Changes to a minibinder against a Band 7 domain-containing protein

The starting design is a helical minibinder of 92 residues: SEELRRRRVEKIKLIMQELIAKLQKLYEAQGYSPKAKKALQLAQAAYQRFVETDSIKQAFKDMLALVLKFDDPAISKHLINAFMAMLNVLDQ

Its target is a Band 7 domain-containing protein from Alphaproteobacteria, possibly a single domain of it: MERAFGWIGEIFQTLMKLFPWLVIVPATHEGVAFVWGRHIRRWKPGLHWYWPVATQYKTIAVVRQTQLIQSKVVMTKDMQTVIAGALVTYYIDDVIAALAQIADLASDVMERSQGAIYEVISKHTLEEIQADRQAFKDKLTERCCEALDGYGVKIIQVQLTEFAPARALAINTRGAIGQYAMWTGF

Here is the predicted structure of the unmutated complex.
Amino acid sequence: MERAFGWIGEIFQTLMKLFPWLVIVPATHEGVAFVWGRHIRRWKPGLHWYWPVATQYKTIAVVRQTQLIQSKVVMTKDMQTVIAGALVTYYIDDVIAALAQIADLASDVMERSQGAIYEVISKHTLEEIQADRQAFKDKLTERCCEALDGYGVKIIQVQLTEFAPARALAINTRGAIGQYAMWTGF
Amino acid sequence: SEELRRRRVEKIKLIMQELIAKLQKLYEAQGYSPKAKKALQLAQAAYQRFVETDSIKQAFKDMLALVLKFDDPAISKHLINAFMAMLNVLDQ
């Protein structure tokens, strides 16, 4: 239908904003609704009513994501040099907390998880780490959760992609050997 | 990239400047209300910090705090519009 008068169309569109509107938040997302003069509201997946005249919203994907932690040479408690790399699996469990970090969330997850992983490695001997891989993985996951407390994310698990003694490699790593070790994983 | 970050910084500066201009007009229209003055002052402080630091992360924290602080619908409207515009900058 062609609009003969632009001001009539604008009045109609404004009046339609006075009616409550329905939105469906997909199961993979959560919504953040901003209402004039009100607090920010969290929308769980499902049906939500809102007043478009005073409400704006944004949906944020909260599904599982993975963050690669690039392998680096680190030192254990007993001064053993190891190459350690990891894959961190997480999802967003508090979209409002995540809004405060939204510009840099992925890099914050990467940097804080990396620091947490290196801290745990530095507090264990190589023998302790190798004695019970599952207990060490659980410790890594727990420490990453603590390091990202308040960021609105939940760490599901930390998987070591590389973990090997690197004493000889650390002396000679300047290109292909270091690159190869990273790609072959463990 | 650095080019993407600079583009985002410039767009966010423009959004904050527009917010300050809108809050200035609102302050005058409301008869120089104390709430509008406070909102204007805090928005100017957030803009000044952003210009000095170029920290997109800090700008988002500051602007979210402003959105949460004010319950006046007229002030809240402008703060929310600015914050939503900043979120849309990240999608580009």

The binder sits on the target through helices 3 and 4. On helix 3, Phe60, Leu64, Val67 and Leu68 cover a hydrophobic surface that includes target Phe34, Ile40, Leu99 and Ala100. On helix 4, Ser76, Ile80, Phe83 and Met84 lie along target Phe34 to Gly37. Binder Lys57 and Asp91 form salt bridges with target Asp108 and Lys58, respectively.

All structures and binding outcomes here are predictions, with no experiments behind them. Each step changes the best binder so far, called the incumbent.

1. Binder Ile80 rests against target Phe34, Val35 and Trp36. Is it true that changing Ile80 to Tyr weakens predicted binding?

Result: True, and by a wide margin, so Ile80 stays. The variant cannot be placed reliably on the target. A large, polar-tipped ring probably fits poorly where the compact isoleucine sits.

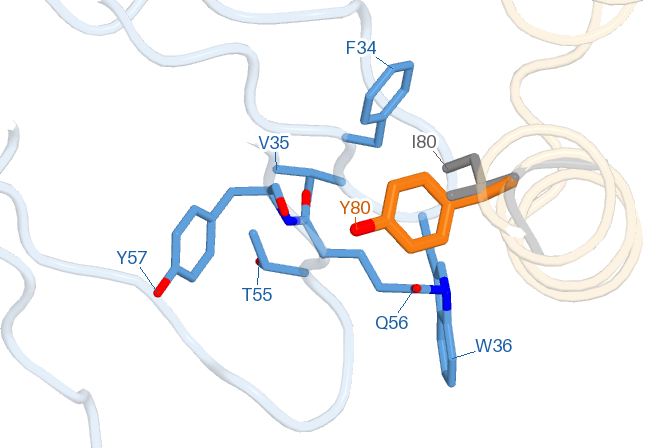
Ile80 to Tyr near target Phe34, Val35 and Trp36, with the old side chain gray, the new one orange and target residues blue. Throughout, dashed lines are the polar contacts of just the one model drawn; the text goes by what most predictions agree on, which may be fewer bonds.

2. Binder Asp71, in a loop, grazes target Gly37, while Lys77 on helix 4 leans on target Trp36. With Asp71 to Tyr and Lys77 to Leu, would the binder hold on more firmly?

Result: No, the predicted hold is far weaker, and both changes are dropped. No dependable bound structure emerges. Losing lysine's long chain beside the tryptophan ring may matter, but either change could be responsible.

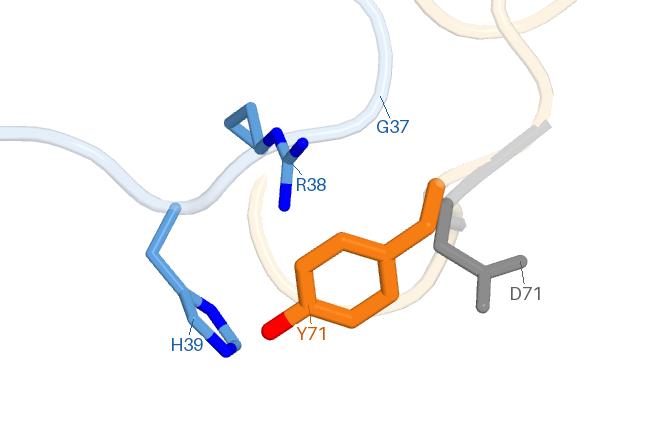
Asp71 to Tyr near target Gly37, Arg38 and His39.

3. Binder Leu90, late in helix 4, contacts target Ala103. Would Leu90 to Ile leave binding any different?

Result: No, computed binding is essentially the same, and the incumbent stays. Ile90 only brushes target Ala103, which suggests that this contact contributes little.

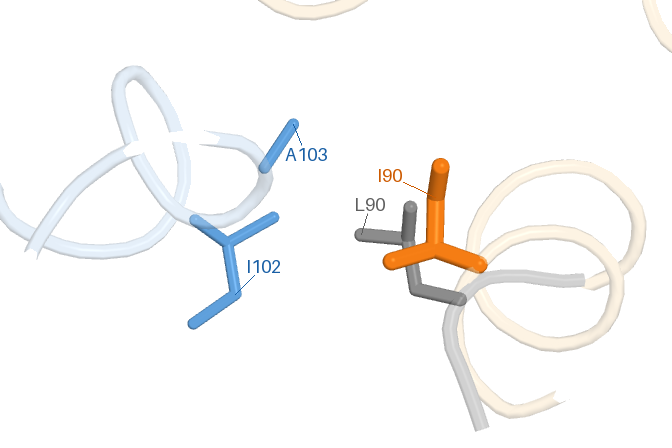
Leu90 to Ile beside target Ile102 and Ala103.

4. On helix 4, binder Ser76 touches target Trp36 and hydrogen-bonds to the backbone of target Gly37, while binder Leu87 skims target Lys58, Leu99 and Ile102. Are Ser76 to Gln and Leu87 to Tyr together likely to harm binding?

Result: Yes, the predicted harm is large, and neither is kept. The binder's position becomes uncertain. Both replacements are bigger and may crowd the interface, though their effects cannot be separated.

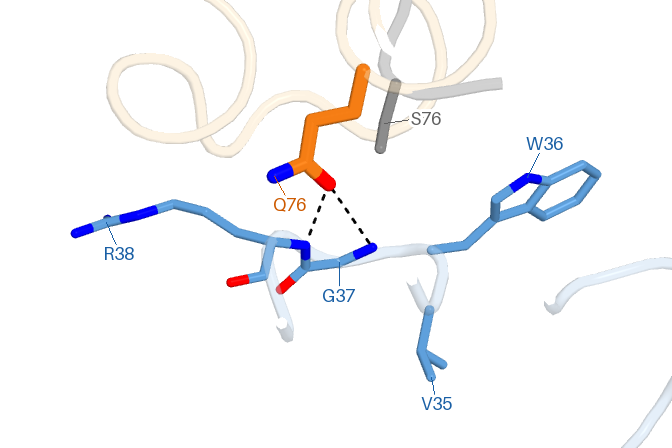
Ser76 to Gln near target Val35, Trp36, Gly37 and Arg38.

5. Binder Leu68 lies against target Ile40, and binder Met84 against target Phe34 and Gln56. Would you expect Leu68 to Glu with Met84 to Phe to loosen the hold?

Result: No, the modelled hold tightens, and this variant becomes the incumbent. Glu68 still touches target Ile40 and adds hydrogen bonds to its backbone and to target His39. Phe84 keeps methionine's partners and also reaches target Tyr57. Binder Leu64 and Phe83 gain hydrophobic contacts, although Asp91 loses its salt bridge. Both the hydrogen bonds and the broader aromatic surface could help, so neither change earns sole credit.

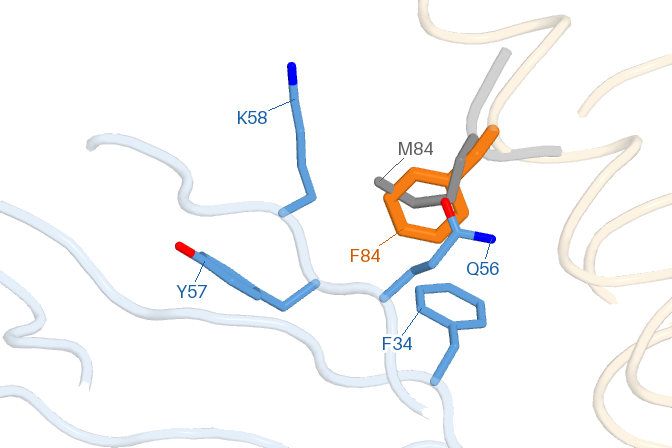
Met84 to Phe among target Phe34, Gln56, Tyr57 and Lys58.

6. Binder Pro73, at the start of helix 4, touches target Trp36 and Gly37. How would you characterise the effect of Pro73 to Ile?

Result: Favourable: predicted binding improves, and the change is carried forward. Ile73 contacts only target Trp36, and binder Lys57 now meets target Gln101. The branched hydrophobic side chain may cover the tryptophan ring better than proline does.

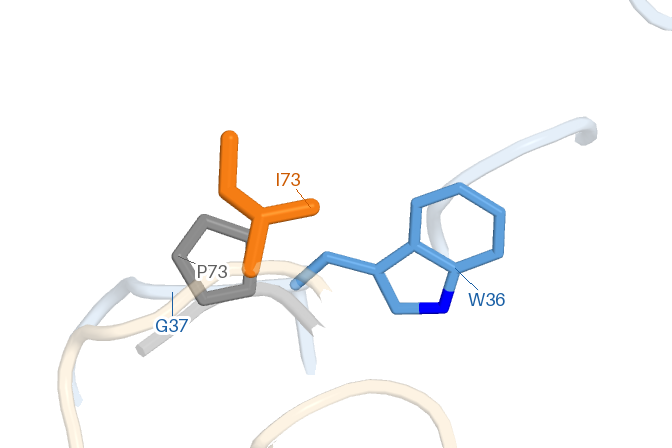
Pro73 to Ile beside target Trp36 and Gly37.

7. Binder Glu68 hydrogen-bonds to target His39 and the Ile40 backbone, and binder Ile73 rests on target Trp36. Is it true that Glu68 to Leu with Ile73 to Val gives weaker binding than the incumbent's?

Result: True, predicted binding is weaker, and the pair is discarded. Leu68 touches target Ile40 but cannot make the hydrogen bonds, while the shorter Val73 scarcely reaches target Trp36 and Gly37. Either loss could explain the decline.

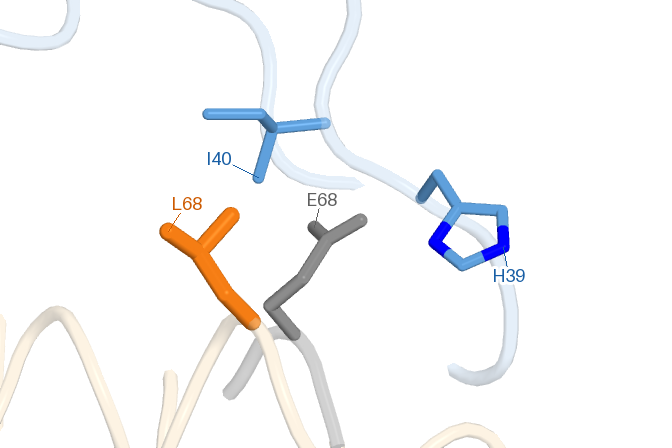
Glu68 to Leu beside target His39 and Ile40.

8. Binder Leu64 now nestles among target Phe34, Ile40, Ile96 and Ala100. With Leu64 to Met, would the binder hold on more firmly?

Result: No, the computed hold is far weaker, so Leu64 remains. There is no trustworthy bound arrangement, and so no contacts to explain the drop. Since methionine is also hydrophobic, the trouble may be its fit among the present neighbours.

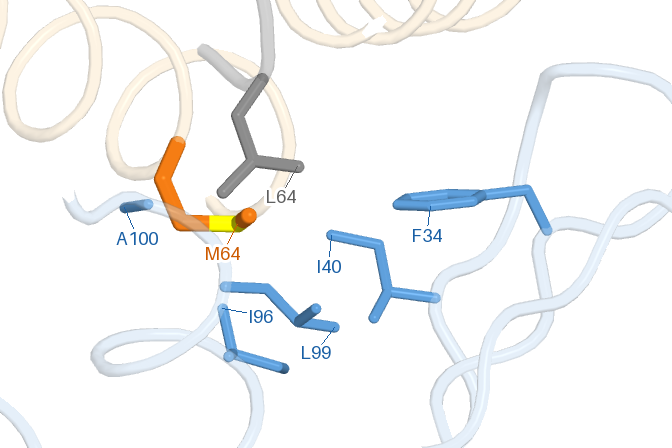
Leu64 to Met among target Phe34, Ile40, Ile96, Leu99 and Ala100.

9. Binder Phe60 on helix 3 contacts target Ile102. Would Phe60 to Met make any difference to binding?

Result: Yes, predicted binding is stronger, and Met60 joins the incumbent. Both Met60 and binder Lys61 meet target Ala100, and binder Asp91 regains its salt bridge to target Lys58. Binder Leu64 loses target Ile40 and Ala100, and binder Leu90 leaves target Ala103. Replacing a rigid ring with a flexible chain may let helix 3 settle differently.

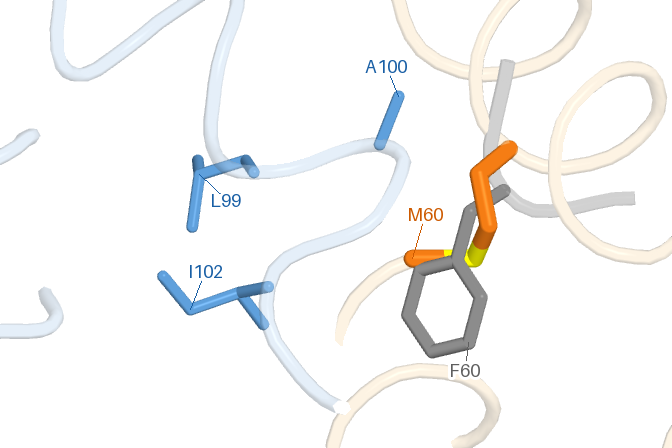
Phe60 to Met near target Leu99, Ala100 and Ile102.

10. Binder Glu68 hydrogen-bonds to target His39 and the Ile40 backbone, while binder Phe84 covers target Phe34, Gln56 and Tyr57. Are Glu68 to Gln and Phe84 to Pro together likely to be harmful?

Result: Yes, predicted binding suffers greatly, and the incumbent stands. Gln68 keeps the backbone bond but loses target His39, Pro84 loses target Tyr57, and binder Leu64 and Val67 leave target Phe34. Proline in mid-helix probably disturbs helix 4, though the lost histidine bond may also count.

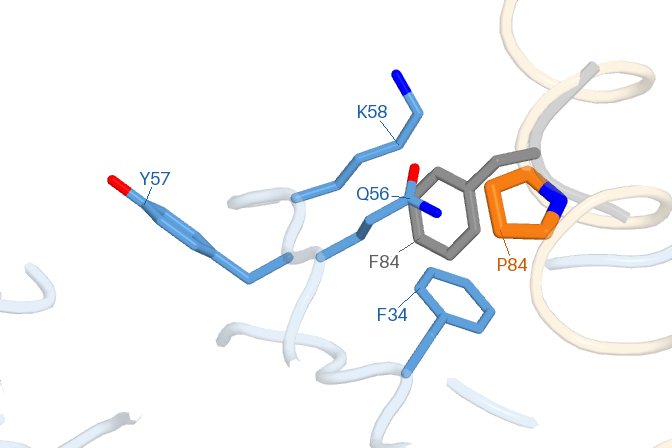
Phe84 to Pro near target Phe34, Gln56, Tyr57 and Lys58.

11. Binder Leu64 now has target Phe34 as its steady partner. Would you expect Leu64 to Tyr to loosen the hold?

Result: Yes, the modelled hold loosens sharply, and the change is dropped. Tyr64 meets target Ile40 and Ile96 instead of Phe34. Binder Met60 and Lys61 lose target Ala100, and binder Lys57 loses a hydrogen bond to target Tyr151. The bulky ring may push helix 3 out of place.

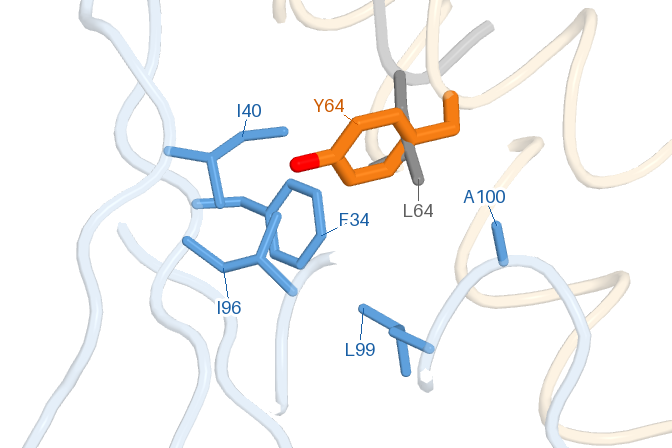
Leu64 to Tyr among target Phe34, Ile40, Ile96, Leu99 and Ala100.

12. Binder Val51 on helix 2 makes no lasting target contact, while binder Ile80 touches target Phe34, Val35, Trp36 and Gln56. What is the effect of Val51 to Leu with Ile80 to Met?

Result: Unfavourable: computed binding suffers, and neither is kept. Leu51 stays off the interface, Met80 loses target Gln56, and binder Leu64 and Val67 lose target Phe34, although binder Leu87 gains it. Position 80 is the likelier cause, given the tyrosine result there, but Leu51 cannot be ruled out.

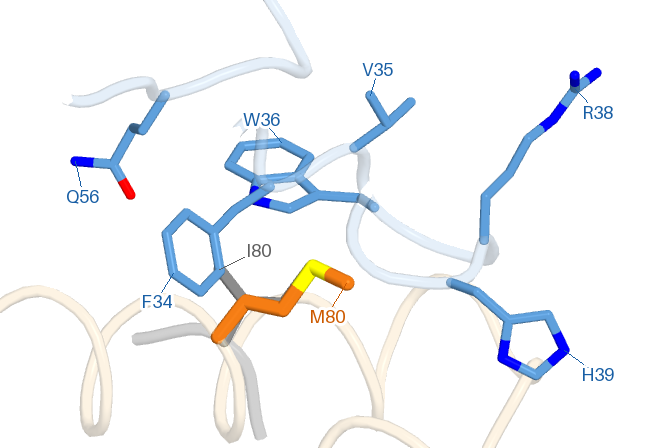
Ile80 to Met near target Phe34, Val35, Trp36 and Gln56.

13. Binder Ala21 on helix 1 has no regular partner on the target. Would Ala21 to Glu leave binding any different?

Result: No, predicted binding is about equal, so Ala21 stays. Glu21 finds no partner either, and its charge is presumably too distant to matter.

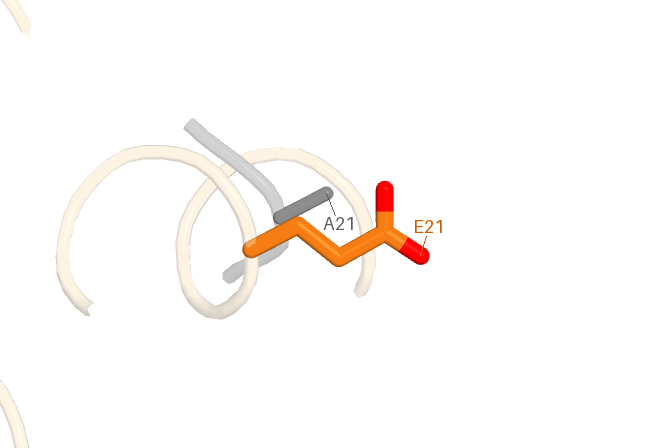
Ala21 to Glu, with no target residue near enough to be drawn.

14. Binder Leu64 still touches target Phe34, one helical turn from binder Met60. With Leu64 to Met in this incumbent, would the binder hold on more firmly?

Result: Yes, the predicted hold is firmer, and Met64 is adopted. It spans target Phe34, Ile40, Leu99 and Ala100. This variant differs from that of step 8 only in having Met60 for Phe60, so the outcome depends on that neighbour. Removing the ring may give the longer side chain room to lie across the hydrophobic patch.

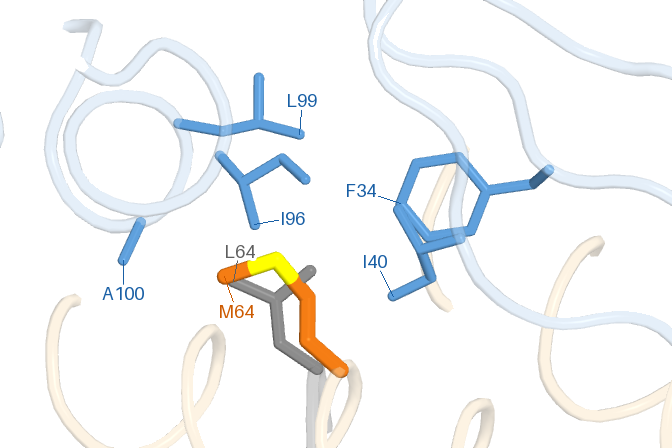
Leu64 to Met among target Phe34, Ile40, Ile96, Leu99 and Ala100.

15. Binder Phe84 lies against target Phe34, Gln56 and Tyr57. Is Phe84 to Arg likely to harm binding?

Result: Yes, predicted binding is far worse, and Phe84 stays. No reliable complex emerges. A positive charge is probably ill suited to this partly aromatic site close to target Lys58.

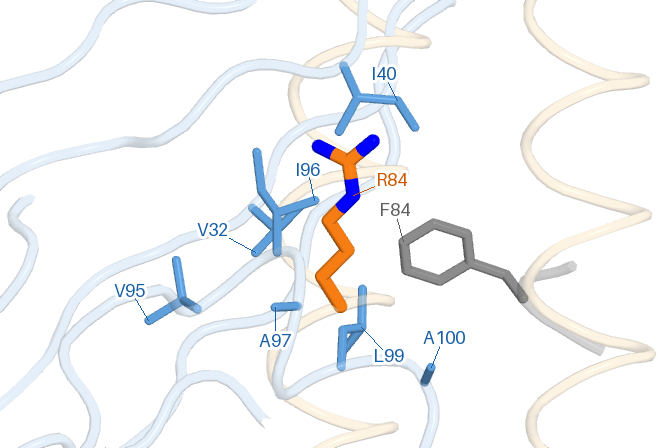
Phe84 to Arg, shown with target Val32, Ile40, Ile96, Leu99 and Ala100.

The best design overall comes from step 14 and is predicted to bind far better than the start. It carries Phe60 to Met, Leu64 to Met, Leu68 to Glu, Pro73 to Ile and Met84 to Phe, and its interface is modelled with confidence.

Its sequence is: SEELRRRRVEKIKLIMQELIAKLQKLYEAQGYSPKAKKALQLAQAAYQRFVETDSIKQAMKDMMALVEKFDDIAISKHLINAFFAMLNVLDQ

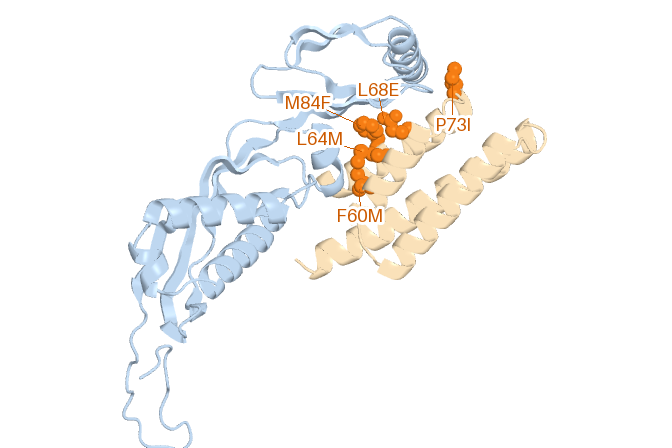
The whole final complex, with the target pale blue, the binder pale orange and side chains that differ from the start as orange spheres.

What does this target want from a binder? The predictions favour two helices that cover target Phe34, Trp36, Ile40, Leu99 and Ala100 with well-fitted hydrophobic side chains. On binder helix 3, they favour flexible methionine at 60 and, once that is present, at 64, alongside Val67 and a Glu68 that hydrogen-bonds to target His39 and the Ile40 backbone. On helix 4, they favour branched isoleucine at 73 and 80 against target Trp36, and aromatic Phe84 beside target Phe34 and Tyr57, though Glu68 and Phe84 show their benefit only as a pair. The best design also retains binder Phe83 and the polar links from Ser76, Asn81 and Asp91 to target Gly37, Gln56 and Lys58, respectively.

In the binder, the predictions argue against tyrosine at 64 or 80, arginine and probably proline at 84, Met64 alongside Phe60, and enlarging 76 and 87 together. The changes tried at 21 and 90 make little predicted difference.